The target is the DUF4279 domain-containing protein.

Target sequence: MDSEAIYAALFERLKSKIDGVVTISRRLRHFNNVPAEQRPALFITQGNQQEMAVHGLNAKVELAAEVYLYISESDSAVPPSTQLNLYIDKLRQAIKPEFPEMCEYQTLGGLVEHCWIDGTIEVYEAVENMLDDQGIAIIPIRILTTQ

Starting minibinder sequence: GEAERRKNMIVLRMLFRYLAILIKQYAESGGESGEIREEILDMIRTSAAVLANHVNTKIIPALQ

Predicted starting complex, target first:
């Protein structure tokens, strides 16, 4: 198992499949440091990795990743959630199985057994002058493979 | 009211999440690059300042 190759493959897939993104990186930037002209922005970060012993077999490994999505919506008649939902749905499409008739899982080109959105998508939008015209979503991704 | 209080709690959770992530990244970055270290420190300082401002302007007044 090559964890860097796995995270790199996830990054390259999201970069290639999600159009309309101005900034994409594996180095997280604070939302106050990403100006409107650099949005929509995607940051893909590594989370925890968990090894699960399987008696008599190589360990299973669960790798966590999080996608930070920043948008900016300056039109006060349009909620920031409109753009957030658009890009969240693009992310959902980007990680759908490539060949569902052959394999019902997203495998990142065969590098992993399964890659999927798992858990709560956190959404934060323009509240109380802190976020102004910003929208932020944090999307949890889980990767399952064998060591 | 309750809706405003809920929004404040959501914002506070976001600010703590960012701070925790940045502290973890700082701890993991030890000695690799002075440039990377300074970037992470700047992000930590920014997050702490935003958190302090939100607490002082929104949370504390709402509790009084």
């Amino acid at each position: 198992m090559d964890s860097e190759a796995i995270y790199a493959a996830l990054f390259e897939r999201l970069k290639s499949k999600i159009d309309g993104v101005v900034t994409i990186s594996r180095r997280l930037r604070h939302f106050n440091n990403v100006p409107a002209e650099q949005r929509p922005a995607l940051f893909i970060t590594q989370g925890n990795q968990q090894e699960m012993a399987v008696h008599g077999l190589n360990a299973k490994v669960e790798l966590a990743a999080e996608v930070y999505l920043y948008i900016s919506e300056s039109d006060s008649a349009v909620p920031p959630s409109t753009q957030l939902n658009l890009y969240i749905d693009k992310l959902r499409q980007a990680i759908k199985p490539e060949f569902p008739e052959m394999c019902e899982y997203q495998t990142l080109g065969g590098l992993v057994e399964h890659c999927w959105i798992d858990g709560t998508i956190e959404v934060y939008e323009a509240v109380e002058n802190m976020l102004d015209d910003q929208g932020i979503a944090i999307i949890p991704i889980r990767i399952l493979t064998t060591q | 009211g309750e809706a405003e209080r809920r929004k404040n709690m959501i914002v506070l959770r976001m600010l703590f999440r960012y701070l925790a992530i940045l502290i973890k990244q700082y701890a993991e970055s030890g000695g690799e690059s002075g440039e990377i270290r300074e970037e992470i420190l700047d992000m930590i300082r920014t997050s702490a300042a935003v958190l302090a401002n939100h607490v002082n302007t929104k949370i504390i007044p709402a509790l009084q």

All structures here were predicted, and every outcome was computed from the modelled interface rather than measured.

## Variant 1: S47A

S47, on the binder's second helix, formed a hydrogen bond with target H30, and S47A removed its hydroxyl. The edit was predicted to be damaging relative to the starting design, which remained the running best. The variant could not be placed reliably on the target, so there were no new contacts to inspect. The hydroxyl may have helped position this helix against the loop carrying H30.

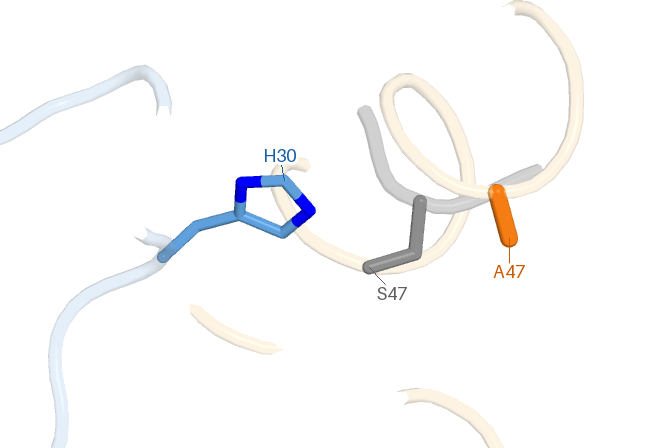
S47A is laid onto the earlier design's pose beside target H30, with the old side chain in gray, the new one in orange and the target residue in blue. In every panel, a dashed line is a polar contact in that particular model; the discussion ignores those that don't recur across predictions.

## Variant 2: Y18W

On the binder's first helix, Y18 lay against target F31, Y68 and Y70 and made a hydrogen bond to Y70. Y18W was disfavored by the calculation and was dropped. No dependable binding arrangement emerged. Tryptophan lacks the tyrosine hydroxyl and has a broader ring system, which was probably hard to fit among the target's own aromatic rings.

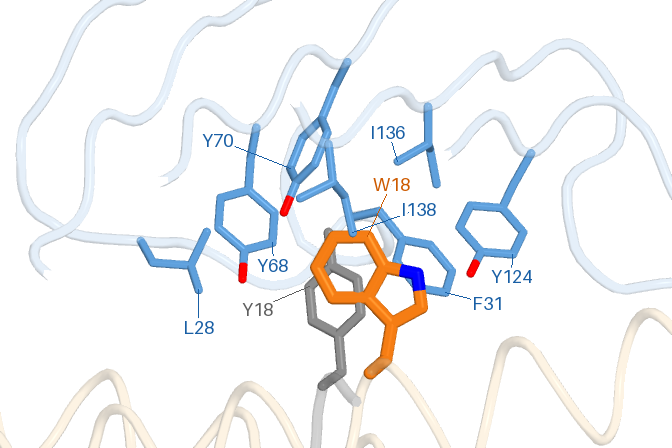
Y18W is shown with target L28, F31, Y68, Y70, Y124, I136 and I138.

## Variant 3: A27Q

A27Q put a longer, polar side chain at a first-helix position where alanine had no consistent contact with the target. By the model, this variant was less likely to bind, and the starting design stayed the running best. The binder's placement became uncertain. Since A27 had no lasting interaction to lose, the contacts do not explain the result.

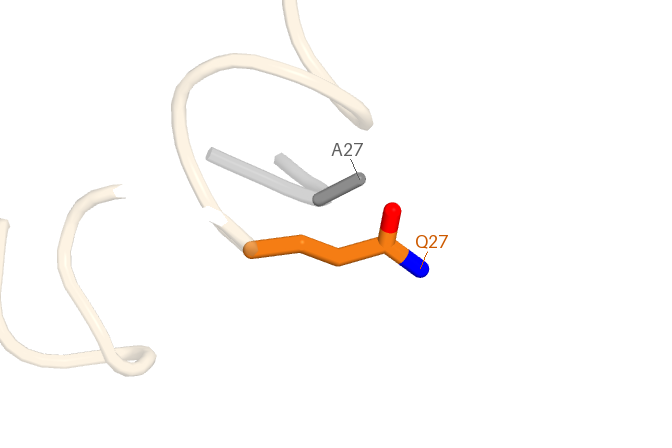
A27Q is laid onto the earlier design's pose, with no target residue near enough to draw.

## Variant 4: Y18I

Y18I replaced the tyrosine that touched target F31, Y68 and Y70 with a smaller, branched aliphatic residue, unable to hydrogen-bond to Y70. The edit was predicted to be strongly advantageous, and the variant became the running best.

I18 itself packed only against F31, but contacts appeared along the same helix: binder M14 reached target I136, binder L22 met target H30, and binder Q25 met target R27. The likely reading is that the aromatic ring had held the helix away from the surface, and that closer seating outweighed the lost hydrogen bond. That would also fit the result with the bulkier tryptophan.

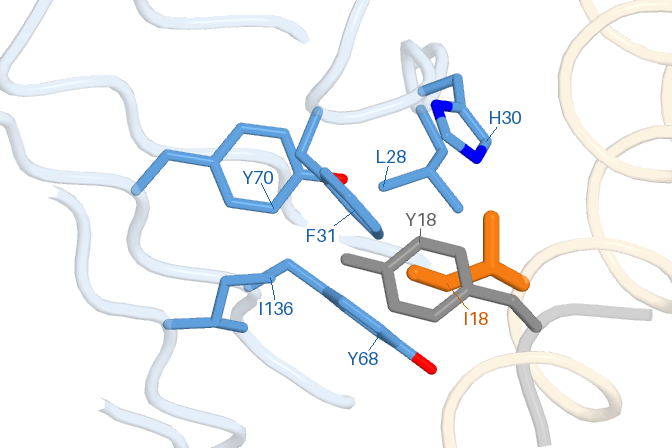
Y18I is shown among target L28, H30, F31, Y68, Y70 and I136.

## Variant 5: G34D

With Y18I carried forward, G34D added an acidic side chain on the second helix, where the glycine had made no persistent target contact. The calculation strongly disfavored it, and G34 was retained. D34 found no regular partner on the target either, so the contacts offer no explanation. Glycine may have allowed a local backbone geometry that aspartate suited poorly, but that is conjecture.

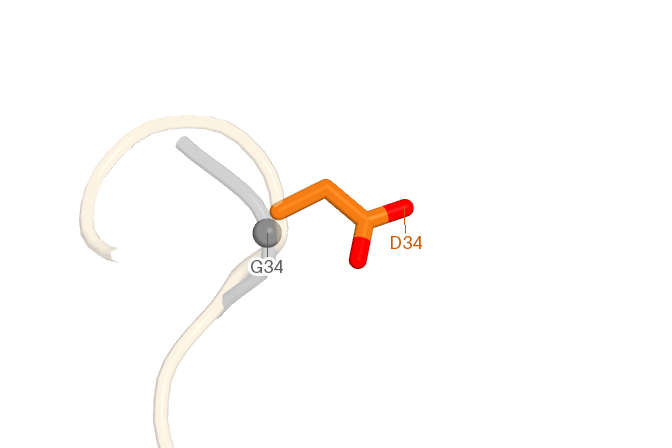
G34D is shown without target residues, as none lies close enough to draw.

## Variant 6: S47Q

In the running best, binder S47 only grazed target H30. S47Q kept the position polar while lengthening the side chain. It was computed to be highly unfavorable and was set aside. The model could not settle on a bound arrangement. Glutamine can both donate and accept hydrogen bonds, so polarity alone seemed insufficient here, and its length may have crowded the histidine.

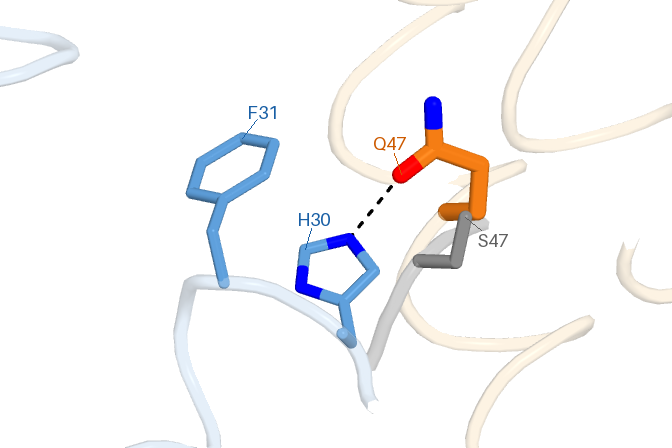
S47Q is shown next to target H30 and F31.

## Variant 7: K7R

K7, early in the binder's first helix, brushed the target loop at E125, A126 and V127. K7R, which preserved the positive charge, was predicted to be tolerated with no real change, so the running best kept its lysine.

R7 made hydrogen bonds to the backbone of E125 and A126, as a guanidinium group readily can. Meanwhile, binder V11 lost its packing against target V127, and binder M14 lost target I136. The polar gains and nonpolar losses may have roughly cancelled.

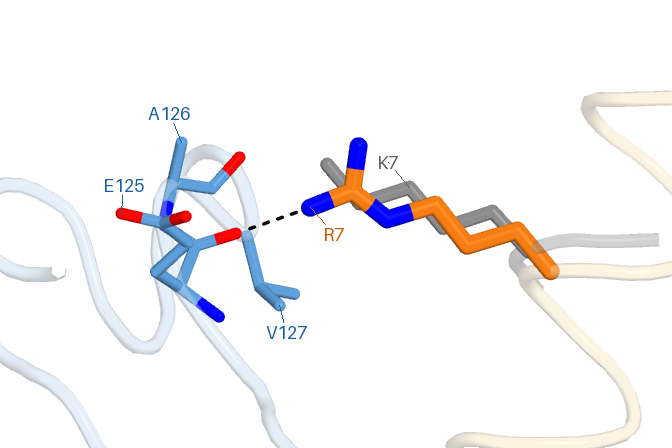
K7R is shown alongside target E125, A126 and V127.

## Variant 8: S47H

S47H placed an imidazole ring on the second helix, where serine had been in light contact with target H30. The variant was much less likely to bind, by the model, and was not kept. It gave no trustworthy picture of the complex. With alanine, glutamine and histidine all disfavored, the position appeared to suit a side chain that was both small and polar.

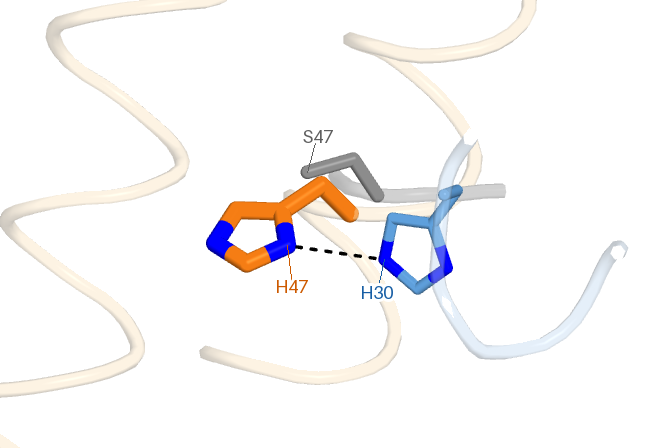
S47H is shown with target H30.

## Variant 9: I10S

I10, on the first helix, rested against target Y124, and I10S exchanged this hydrophobic side chain for a small polar one. The calculation favored the edit, which joined Y18I in the running best.

S10 hydrogen-bonded to Y124 through its side chain, and a backbone hydrogen bond also linked the pair. Binder V11 now packed against the same tyrosine, while binder K58 gained a salt bridge with target E128. The benefit could have come from the hydrogen bonding, or from removing bulk so that the helix fitted better around Y124.

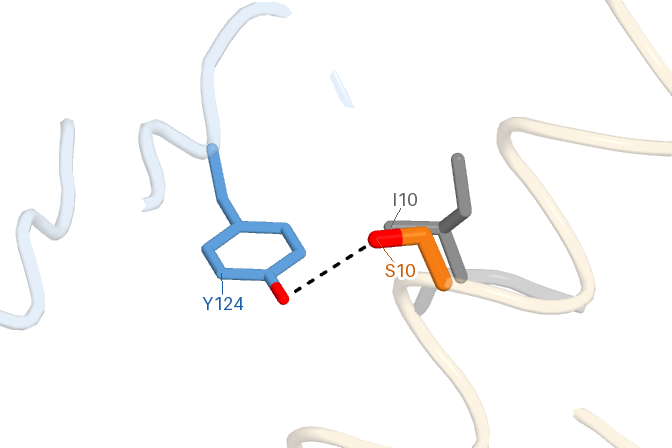
I10S is shown beside target Y124.

## Variant 10: L15F

Binder L15 packed from the first helix against target F31 and M130. L15F kept it hydrophobic but made it larger and aromatic. This was predicted to be severely damaging, and leucine stayed. The binder no longer had a well-defined position on the target. Although phenylalanine is chemically compatible with both neighbours, its rigid ring probably did not fit the space that leucine occupied.

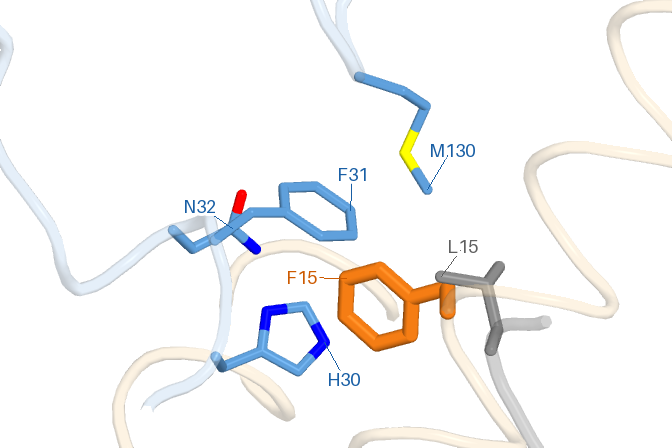
L15F is shown with target H30, F31, N32 and M130.

## Variant 11: L22Y

Farther along the first helix, L22 lay against target H30, and L22Y introduced a phenolic ring there. The edit was computed to be very unfavorable, leaving the running best unchanged. No reliable complex was obtained. Tyrosine can stack with histidine when there is room, but here its extra reach may have pushed into the target loop.

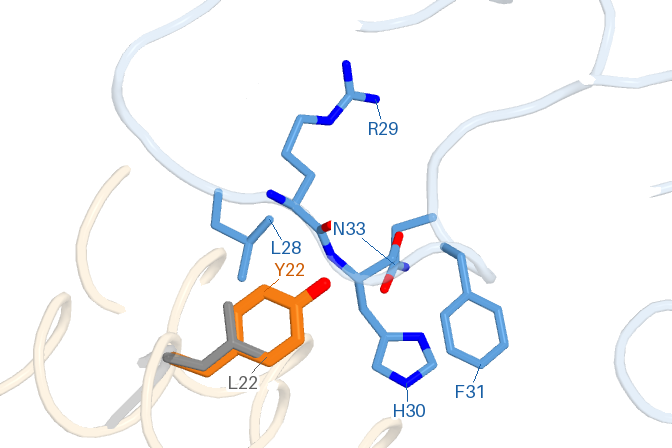
L22Y is laid onto the earlier design's pose near target L28, R29, H30, F31 and N33.

## Variant 12: S10A

S10A removed the hydroxyl from the binder serine that hydrogen-bonded to target Y124, while keeping the residue small. It was predicted to be tolerated, about level with the running best, and S10 was carried on.

A10 made only glancing contact with Y124. Because the hydrogen bonds could be lost at little computed cost, serine's advantage over isoleucine probably owed more to its small size than to its hydroxyl.

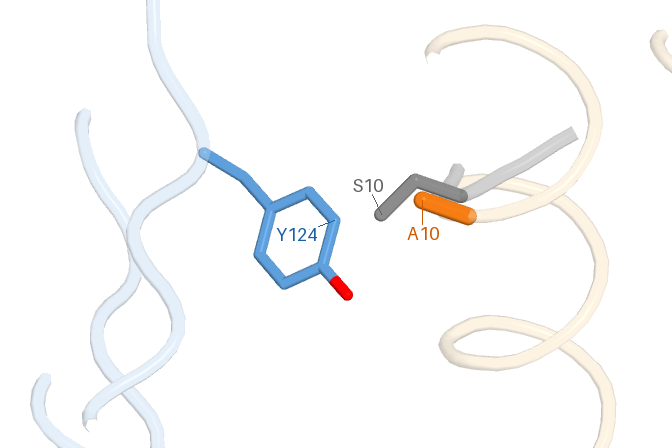
S10A is shown next to target Y124.

## Variant 13: M43W

M43, on the second helix, leaned on target R29 and N33. M43W replaced its flexible chain with a large indole. The calculation heavily disfavored this variant, and it was discarded. Its binding mode was too uncertain to interpret. A rigid, mostly nonpolar ring was plausibly a poor match in both size and chemistry for this charged, polar stretch of loop.

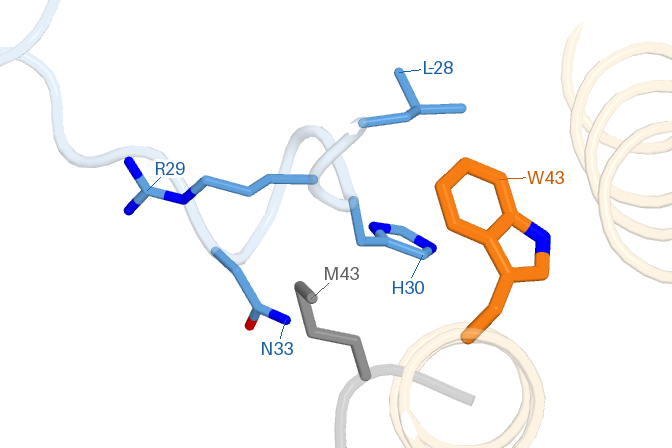
M43W is shown with target L28, R29, H30 and N33.

## Variant 14: I18L

In the running best, binder I18 now touched target L28, F31 and Y68. I18L moved the side chain's branch point without changing its size. By the model, the variant was far less likely to bind, so isoleucine was retained.

L18 touched the same target residues, and the visible loss was the packing of binder I21 against target T45. That hardly explains so large an effect. Together with the tyrosine and tryptophan results, it suggests that exact shape mattered here as well as volume, perhaps by setting how the next helical turn met the target.

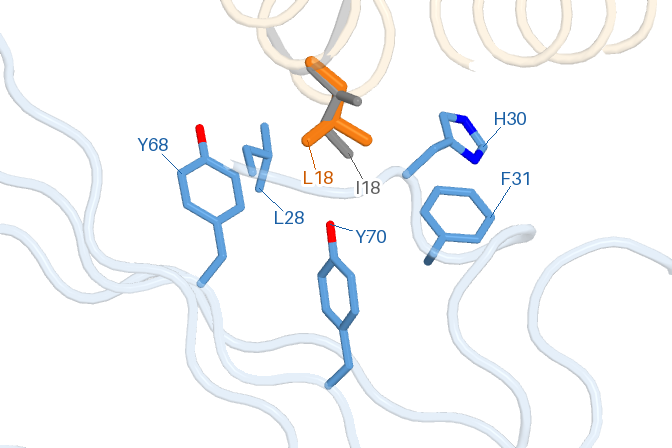
I18L is shown among target L28, H30, F31, Y68 and Y70.

## Variant 15: H54W

H54, late in the second helix, sat against target M130, and H54W enlarged its ring. The edit was computed to be essentially neutral and was not adopted.

W54 covered target V127 as well as M130. However, binder K7 lost a hydrogen bond to the backbone of target A126, and binder K58 lost its salt bridge with target E128. There seemed to be room for tryptophan, but its added packing was probably offset by these polar losses.

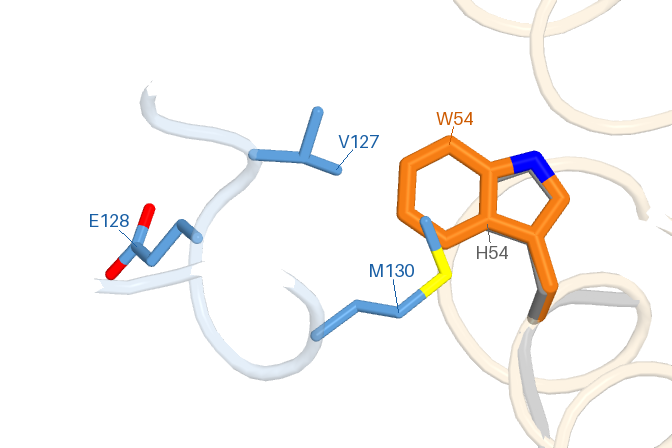
H54W is shown beside target V127, E128 and M130.

## Variant 16: L15P

L15P put proline within the first helix, in place of the leucine contacting target F31 and M130. It was predicted to be highly damaging, and the running best stood. The model found no convincing way to seat the binder. Proline lacks the amide hydrogen that a helix needs and has less reach than leucine, so it likely disturbed both the backbone and the hydrophobic packing.

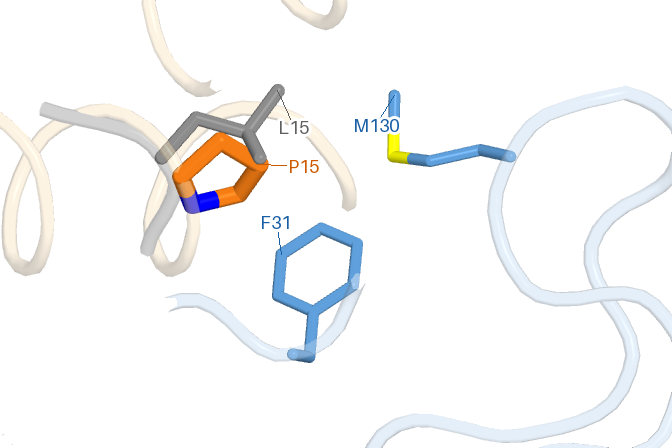
L15P is shown with target F31 and M130.

## Variant 17: M43D

M43D placed a short acidic side chain where the second-helix methionine had rested on target R29 and N33. The edit was computed to be favorable, and this variant became the running best.

D43 formed a salt bridge with R29 and a hydrogen bond with N33, while packing against target R29 and H30. Binder E39 also gained packing and a salt bridge with R29, and binder L22 reached target L28, although the backbone hydrogen bond between binder S10 and target Y124 was lost. A compact carboxylate probably complemented this basic loop better than either methionine or tryptophan.

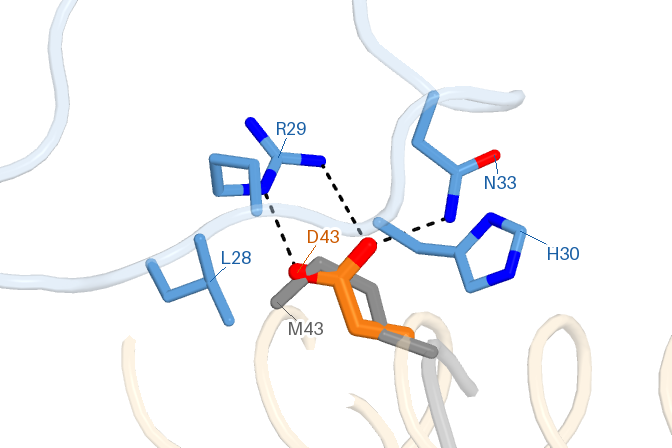
M43D is shown alongside target L28, R29, H30 and N33.

## The overall best design

The best design carried Y18I, I10S and M43D. By the model, it was far more likely to bind than the starting design, and its interface was predicted with confidence.

Final sequence: GEAERRKNMSVLRMLFRILAILIKQYAESGGESGEIREEILDDIRTSAAVLANHVNTKIIPALQ

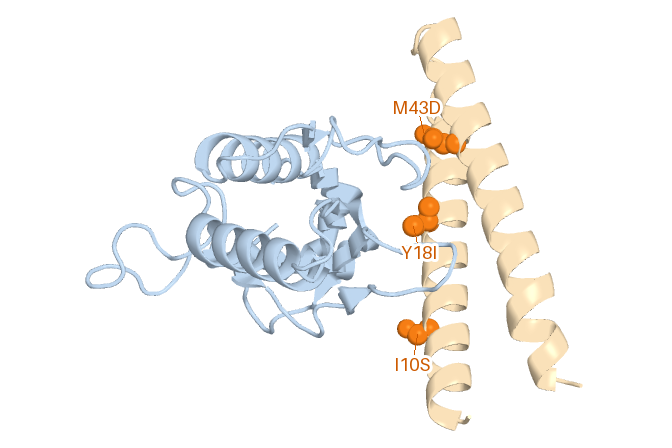
The whole final complex is shown with the target in pale blue, the binder in pale orange and the side chains that differ from the start as orange spheres.

## What this target wants from a binder

The predictions favor a closely fitted, nonaromatic hydrophobic face on the first helix. In the final model, binder V11, M14 and L15 covered the patch formed by target F31, Y124, V127, M130 and I136, while binder I18, I21 and L22 extended the packing to target L28, H30, T45 and Y68. Among the residues tried, the calculation preferred isoleucine at 18, leucine at 15 and 22, and a small residue, serine or alanine, at 10.

On the second helix, the predictions favor aspartate at 43, facing target R29 and N33, and serine at 47, beside target H30. Other charged residues bordered the hydrophobic face: binder E39 paired with target R27 and R29, binder R17 with target E66 and E122, and binder K58 with target E128. These were never edited, so their individual contributions remain untested.

The predictions argue against aromatic rings at binder positions 15, 18, 22 and 43, proline at 15, leucine at 18, and either trimming or enlarging S47. Arginine at 7 and tryptophan at 54 were tolerated but brought no net gain. Even positions without lasting target contacts call for care, since the calculation favored keeping A27 and G34.